# Nanobody mutations at an interface with a bacterial sterol carrier protein

The target was a bacterial sterol carrier protein.

Target sequence: MGLFKDSDDVYDTLGVFFEELLAHPDLGTKMANLNMVMHVRYTEPLADLTLDTTLSPPVVRRGEEPERYDAWMEMKADIGNRFWLGDLNVAAAMARGQIKARGGVARLMRMIPVMKPAFGLYRARLEEMGRSDLLGAS

Starting nanobody binder, numbered sequentially along the chain: QVQLVESGGGLVQAGGSLRLSCAASGITFSISTMAWYRQDPGKQRALVARIYVSGRTKYDDSVKGRFTISRDNAKNTVHLQMNSLKPEDTAVYYCNARDLYSLKEYWGQGTQVTVSS

Predicted starting complex, target first:
């Protein structure tokens, strides 16, 4: 059984984190420079998040966006948690089918090293929420 | 120097209303998560309401529908509108800020709310 209770739990955790990431003075600027519409579909539980960095300011949208996107990803919510804790080898996860991706994958992969400070931001989000279960999963 | 200054506490009869205010200085208010916590004698501080950078809010179940948190980024203030007050709402209420950039947490000195039956 996964660590996230339901879709709202993903939205309140990863969704809020993405909003904070996009609002962060340094990390948000790096995200805005992507100038991409990125969609992440989480499963188990199902939750859909879109990061639109083509807007100023960038926005996070909850729910499926049927319009165009520049990159699309799908993974279990627990895999998303491990990634943002810095505990996931992305290339290996893709090879094992834990992450499915389409579109601008190369651009996203190049951003991983510059987004390492975001792991601390995510950990701080989980600490503020008292989510020791999510912090301990990795 | 960061300062969070609460105001608006006091004594009120059950069923009444109070509006708490917190004026923040020394932080970048627009990228801070703001919250109100309460502390009962002998207990740890507990979340009452939070307002995120995005404007999204979260409430403790015991205050949903009665309390409303809001923020004014132009004035660097956060408010807690407390309606339909009950004696069990009696506590010291603290303003809390979490700076998204430094990740540091700051607290006000607290304001007493007392609800008489």
């Amino acid at each position: 059984m996964g660590l996230f209770k339901d879709s709202d739990d993903v939205y309140d955790t990863l969704g809020v984190f993405f909003e904070e990431l996009l609002a962060h003075p340094d990390l948000g600027t790096k995200m805005a420079n992507l100038n991409m519409v990125m969609h992440v579909r989480y499963t188990e539980p199902l939750a859909d998040l879109t990061l639109d960095t083509t807007l100023s300011p960038p926005v996070v949208r909850r729910g499926e966006e049927p319009e165009r996107y520049d990159a699309w990803m799908e993974m279990k919510a627990d895999i998303g948690n491990r990634f943002w804790l810095g505990d996931l080898n992305v290339a290996a996860a893709m090879a094992r089918g834990q992450i499915k991706a389409r579109g601008g994958v190369a651009r996203l992969m190049r951003m991983i090293p510059v987004m390492k400070p975001a792991f601390g931001l995510y950990r701080a989000r989980l600490e503020e929420m008292g989510r020791s279960d999510l912090l301990g999963a990795s | 120097q960061v300062q969070l200054v609460e105001s608006g506490g006091g004594l009120v009869q059950a069923g009444g209303s109070l509006r708490l205010s917190c004026a923040a200085s020394g932080i970048t208010f627009s990228i801070s998560t703001m919250a109100w916590y309460r502390q009962d004698p002998g207990k740890q501080r507990a979340l009452v309401a939070r307002i995120y950078v995005s404007g999204r809010t979260k409430y403790d179940d015991s205050v949903k529908g009665r309390f409303t948190i809001s923020r004014d980024n132009a004035k660097n203030t956060v408010h807690l509108q407390m309606n339909s007050l009950k004696p069990e709402d009696t506590a010291v209420y603290y303003c809390n800020a979490r700076d998204l950039y430094s990740l540091k947490e700051y607290w006000g000195q607290g304001t007493q709310v007392t609800v008489s039956s």

All structures and outcomes described here were predicted by computation, and none was measured.

## The CDR2 and CDR3 loops

The first candidate carried the binder mutations R56Y and L103F. In CDR2, Arg56 formed a salt bridge with target Glu19 and lay against target Arg62, while Leu103 in CDR3 touched target Ala124. The pair was computed to be strongly unfavorable. No reliable pose emerged, so the lost charge and the added bulk could not be told apart as causes.

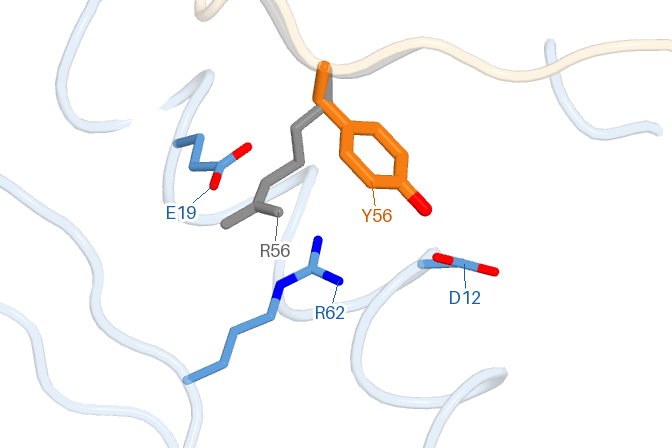
R56Y is overlaid on the parent's pose near target Asp12, Glu19 and Arg62, with the old side chain gray, the new one orange and target residues blue. Dashes in these pictures mark polar contacts in a single prediction; the description keeps to bonds found in a majority of the models.

S54P and L100G altered a CDR2 serine hydrogen-bonded to target Glu19 and a CDR3 leucine resting on target Glu20, Ala23, His24 and Leu121. A large predicted loss followed, with the binder's placement uncertain. Proline has no hydroxyl and glycine no side chain, so either could have removed an anchor.

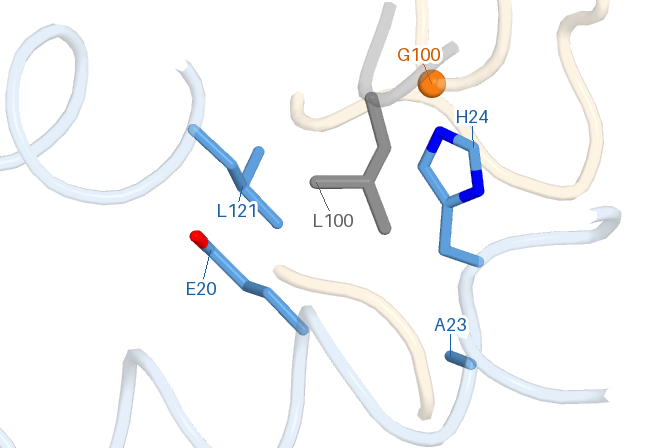
L100G is shown with target Glu20, Ala23, His24 and Leu121.

Next came Y52E and Y101Q. Binder Tyr52 lay against target Val16 and Arg125, and binder Tyr101 touched target His24 and Pro25 while hydrogen-bonding to Asp26. This candidate was expected to be a stronger binder and became the parent. Glu52 still touched Val16 and formed a salt bridge with Arg125, despite the nearby negative charge of target Glu20. Gln101 retained only the Asp26 bond. Elsewhere, binder Arg98 gained a salt bridge with target Glu128, and binder Leu103 reached target Leu121. The new charge pairs may have helped, but neither mutation could be credited alone.

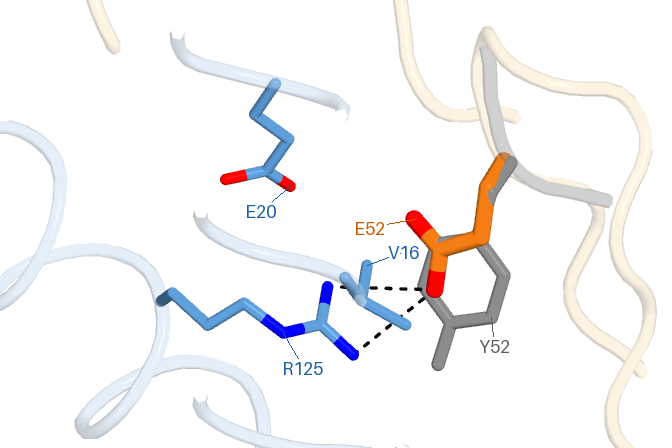
Y52E is shown with target Val16, Glu20 and Arg125.

L100H and L103F replaced two CDR3 leucines that both touched target Leu121, with Leu100 also covering Glu20, Ala23 and His24, and Leu103 covering Ala124. The candidate was expected to be a much weaker binder. It had no dependable pose, perhaps because rigid rings fitted this helical surface poorly.

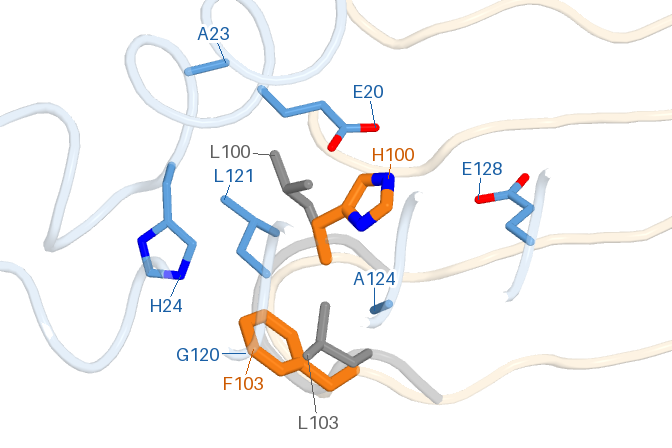
L100H and L103F are overlaid on the parent's pose beside target Glu20, Ala23, His24, Gly120, Leu121, Ala124 and Glu128.

E52Y reversed the mutation facing target Val16, Glu20 and Arg125, and E105K changed a CDR3 residue with no persistent target contact. The result was a predicted gain, and both were carried forward. Tyr52 lay against Val16 and Arg125 again, while Lys105 made no stable contact either. Removing two negative charges and adding a positive one may have suited this acidic face of the target, although the individual contributions were unresolved.

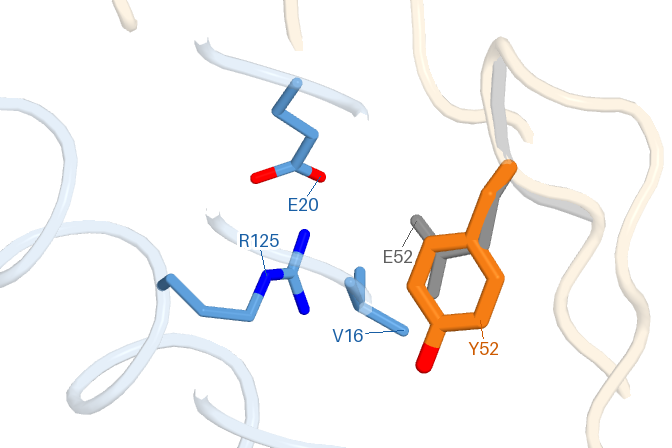
E52Y is shown with target Val16, Glu20 and Arg125.

## The binder's arginines and the CDR3 tip

R50N and R98H replaced two binder arginines that touched target Glu128. Arg50, in CDR2, formed a salt bridge with it, though close to target Arg125. Together the mutations were computed to be highly unfavorable. Asn50 hardly reached Glu128, whereas His98 hydrogen-bonded to it and touched target Ala124. Binder Arg56, Gln101 and Leu103 also lost contacts, suggesting that a neutral hydrogen bond did not make up for the missing salt bridge.

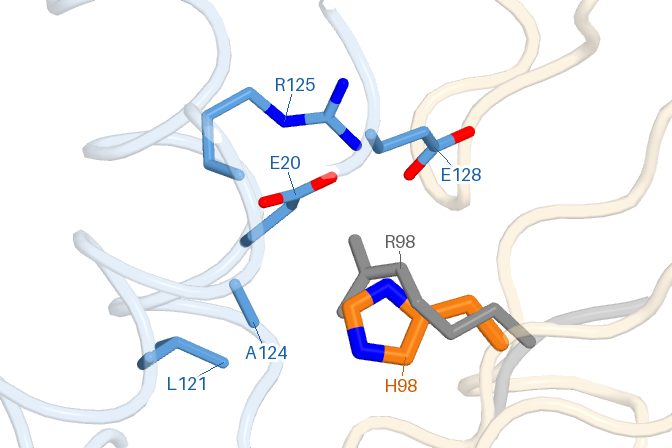
R98H is shown with target Glu20, Leu121, Ala124, Arg125 and Glu128.

R56G removed the binder side chain paired with target Glu19, and R98K shortened one touching target Glu128. The predicted loss was large, and no convincing pose was found. Since lysine preserves the charge, glycine seemed the likelier cause, but the two were not separated.

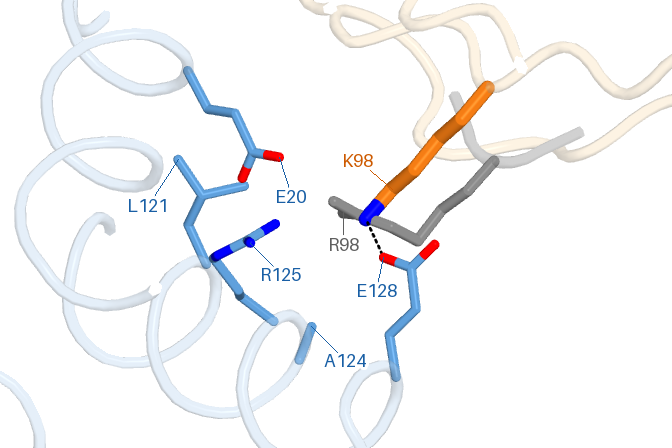
R98K is shown with target Glu20, Leu121, Ala124, Arg125 and Glu128.

In the parent, binder Leu100 now touched only target Glu20, while Gln101 touched target Pro25 and hydrogen-bonded to Asp26. Combining L100M and Q101N gave a candidate expected to bind far more weakly. Its placement was uncertain, so no contacts could explain the result, though the shorter asparagine might have struggled to reach Asp26.

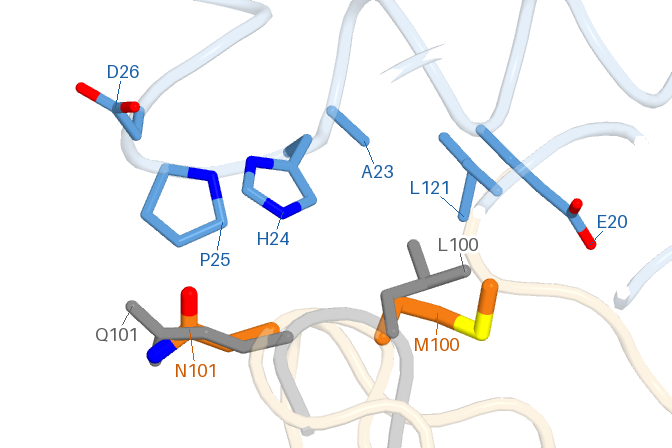
L100M and Q101N are shown with target Glu20, Ala23, His24, Pro25, Asp26 and Leu121.

R50L with R98H again changed both arginines at target Glu128, including the salt-bridging one. This produced a large predicted loss. Leu50 only grazed Glu128, while His98 hydrogen-bonded to it and touched target Ala124. Binder Ile31 in CDR1 gained target Ala23 and His24, but Gln101 lost Pro25 and Asp26. Both replacements of Arg50 had forfeited its salt bridge, a plausible cause, although His98 accompanied each.

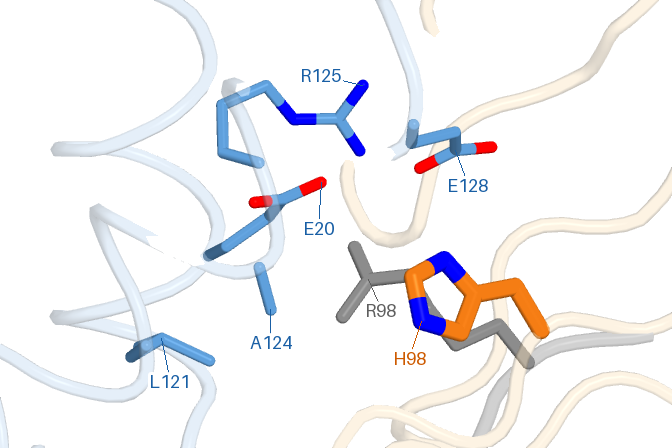
R98H is shown beside target Glu20, Leu121, Ala124, Arg125 and Glu128.

## CDR2 at target Glu19 and Arg62

R56Y was then made alone, replacing the binder arginine that bridged to target Glu19 and lay against Arg62. It was computed to be strongly unfavorable. No trustworthy pose remained, suggesting that the salt bridge was worth more than relief from repulsion by Arg62.

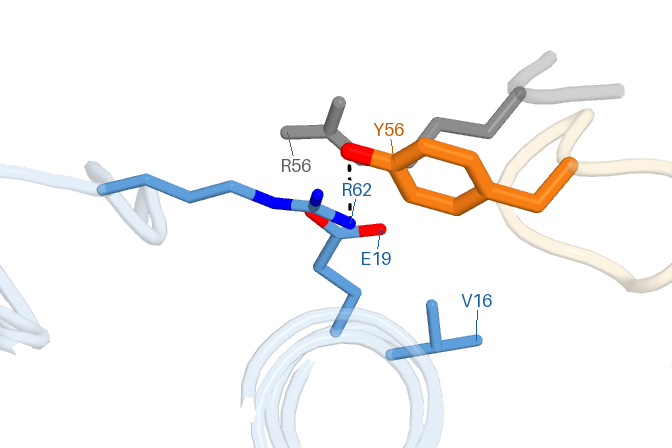
R56Y is shown with target Val16, Glu19 and Arg62.

R56F put a ring without a hydroxyl at the same site beside target Glu19 and Arg62. This candidate, too, was expected to be a much weaker binder. Its pose was again unresolved, consistent with a neutral ring being unable to replace the charge pairing.

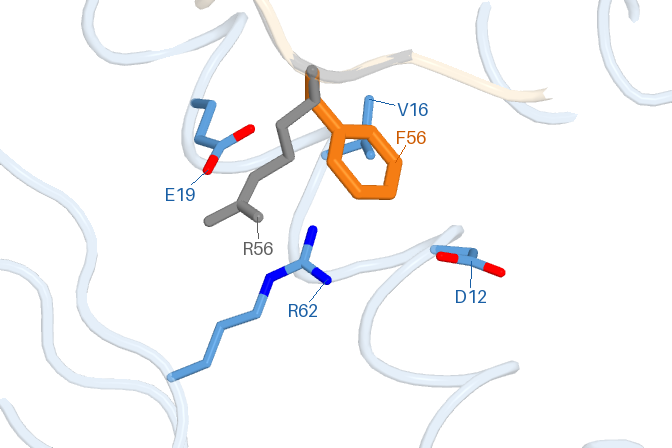
R56F is overlaid on the parent's pose near target Asp12, Val16, Glu19 and Arg62.

## CDR3 along the target helices

L100M alone exchanged the branched binder leucine on target Glu20 for a flexible, unbranched side chain. The predicted loss was large. Met100 kept Glu20 and added target Leu121, binder Ile31 reached target Ala23, and binder Thr33 hydrogen-bonded to target Arg125. However, the salt bridge from binder Lys58 to target Asp12 disappeared, as did the Gln101 bond to Asp26. Even this conservative change may have shifted the binder enough to break contacts elsewhere.

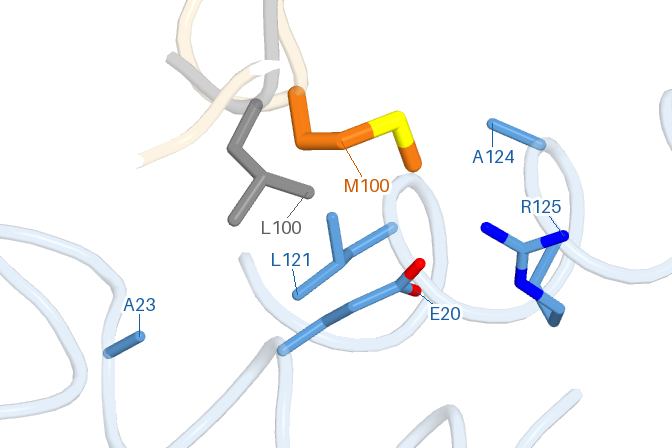
L100M is shown with target Glu20, Ala23, Leu121, Ala124 and Arg125.

Q101T and L103M changed the binder glutamine at target Pro25 and Asp26 and the leucine on target Leu121 and Ala124. The combination was computed to be highly unfavorable. Thr101 touched target His24 and Pro25 but lacked the Asp26 hydrogen bond, while Met103 kept the leucine's contacts and added target Gly120. The missing bond may have mattered, but methionine could also have contributed.

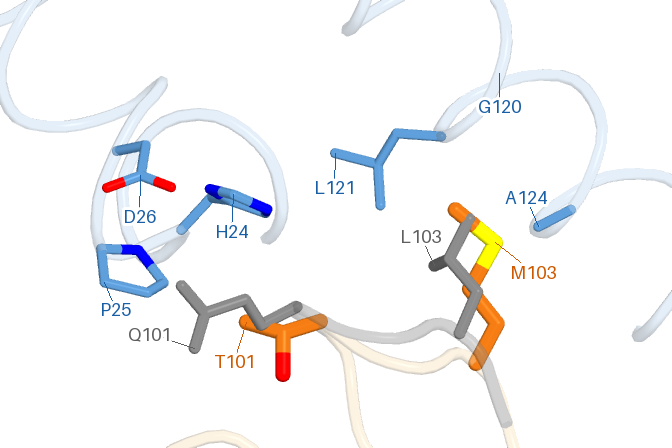
L103M and Q101T are shown with target His24, Pro25, Asp26, Gly120, Leu121 and Ala124.

R98W placed a large aromatic side chain where binder Arg98 touched only target Glu128. It yielded a predicted gain and became the new parent. Trp98 spread across target Ala124, Arg125 and Glu128, and binder Lys105 now touched Glu128. Binder Arg50 kept its salt bridge with Glu128 while losing its packing there and its proximity to Arg125, and Gln101 left target Pro25. The broad indole ring probably covered the helix better than arginine had, and reduced positive charge near Arg125 may also have helped.

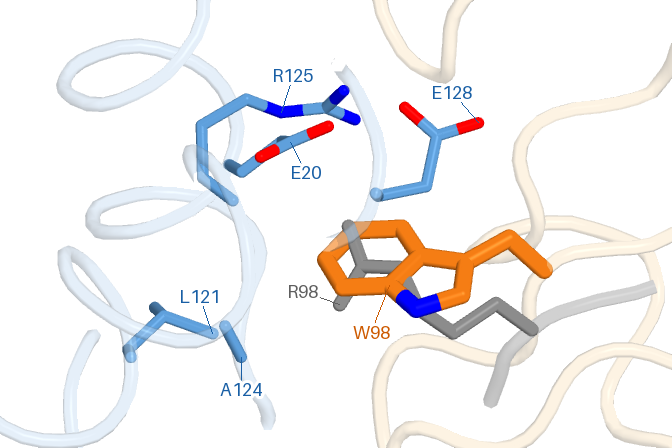
R98W is shown with target Glu20, Leu121, Ala124, Arg125 and Glu128.

## The acidic residues on either side of the site

On this parent, R56Y was paired with K105R. Binder Arg56 still bridged to target Glu19 beside Arg62, and Lys105 touched target Glu128. The candidate was expected to be a weaker binder. Tyr56 hydrogen-bonded to target Asp12 and lay against Asp12, Val16 and Arg62, but left Glu19. Arg105 formed a salt bridge with Glu128 and a hydrogen bond to its backbone. Binder Lys58 gained packing against Asp12, and Arg50 was again close to target Arg125. The added contacts apparently did not offset losing Glu19, though the effect of Arg105 alone was unknown.

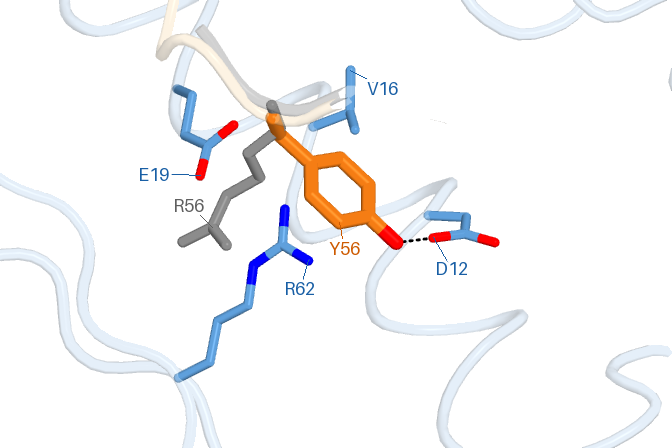
R56Y is shown with target Asp12, Val16, Glu19 and Arg62.

R56F and L100N replaced the binder arginine paired with target Glu19 and the leucine then resting on target Glu20 and His24. A large predicted loss resulted, without a reliable pose. Removing the salt bridge and making a nonpolar contact polar could each have contributed.

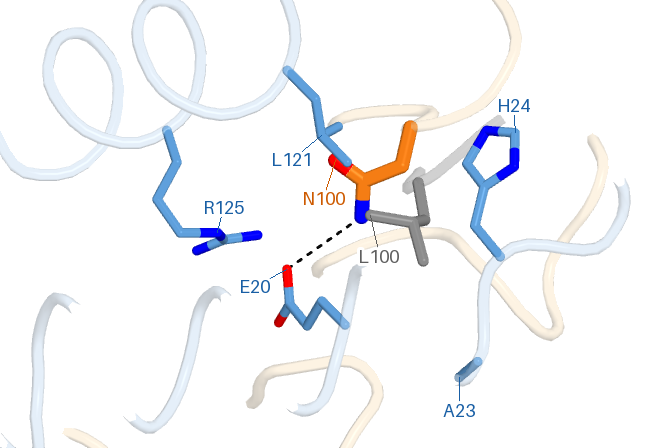
L100N is shown with target Glu20, Ala23, His24, Leu121 and Arg125.

## What the predictions favored at this site

The best design was the R98W candidate, which also retained Y101Q and E105K. It had a confidently modelled interface and was expected to be a much stronger binder than the starting nanobody.

Final binder sequence: QVQLVESGGGLVQAGGSLRLSCAASGITFSISTMAWYRQDPGKQRALVARIYVSGRTKYDDSVKGRFTISRDNAKNTVHLQMNSLKPEDTAVYYCNAWDLQSLKKYWGQGTQVTVSS

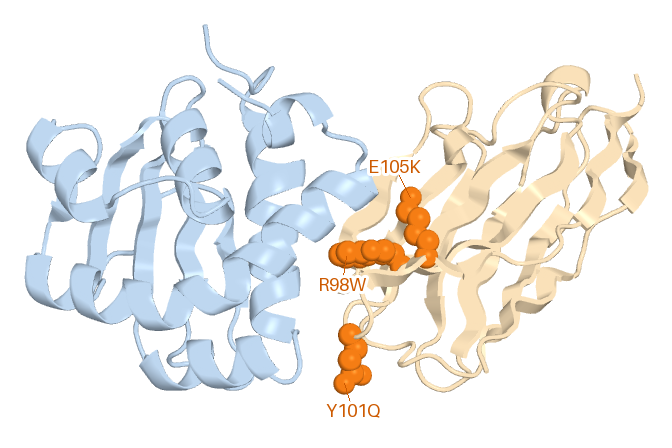
The final complex is shown with the target pale blue, the binder pale orange and side chains that differ from the start as orange spheres.

The predictions favored positive binder side chains opposite the target's acids: Arg56 at Glu19, Arg50 at Glu128 and Lys58 at Asp12. Binder Ser54 added a hydrogen bond to Glu19, and Lys105 lay against Glu128. They also favored a broad aromatic at binder position 98, covering target Ala124, Arg125 and Glu128, and leucine at position 100, against target Glu20 and His24. Binder Tyr52, Leu103 and Ile31 completed the packing on target Val16, Ala124 and Pro25, respectively. Gln101 was retained, but its own benefit was never isolated and it was not among the final contacts.

The clearest changes to avoid were neutral rings at binder position 56 and methionine at position 100, each a large predicted loss on its own. Replacements of Arg50, Ser54 and Leu103 were also disfavored, though only in combination with other mutations. Extra contacts generally brought no predicted benefit when an existing salt bridge was lost.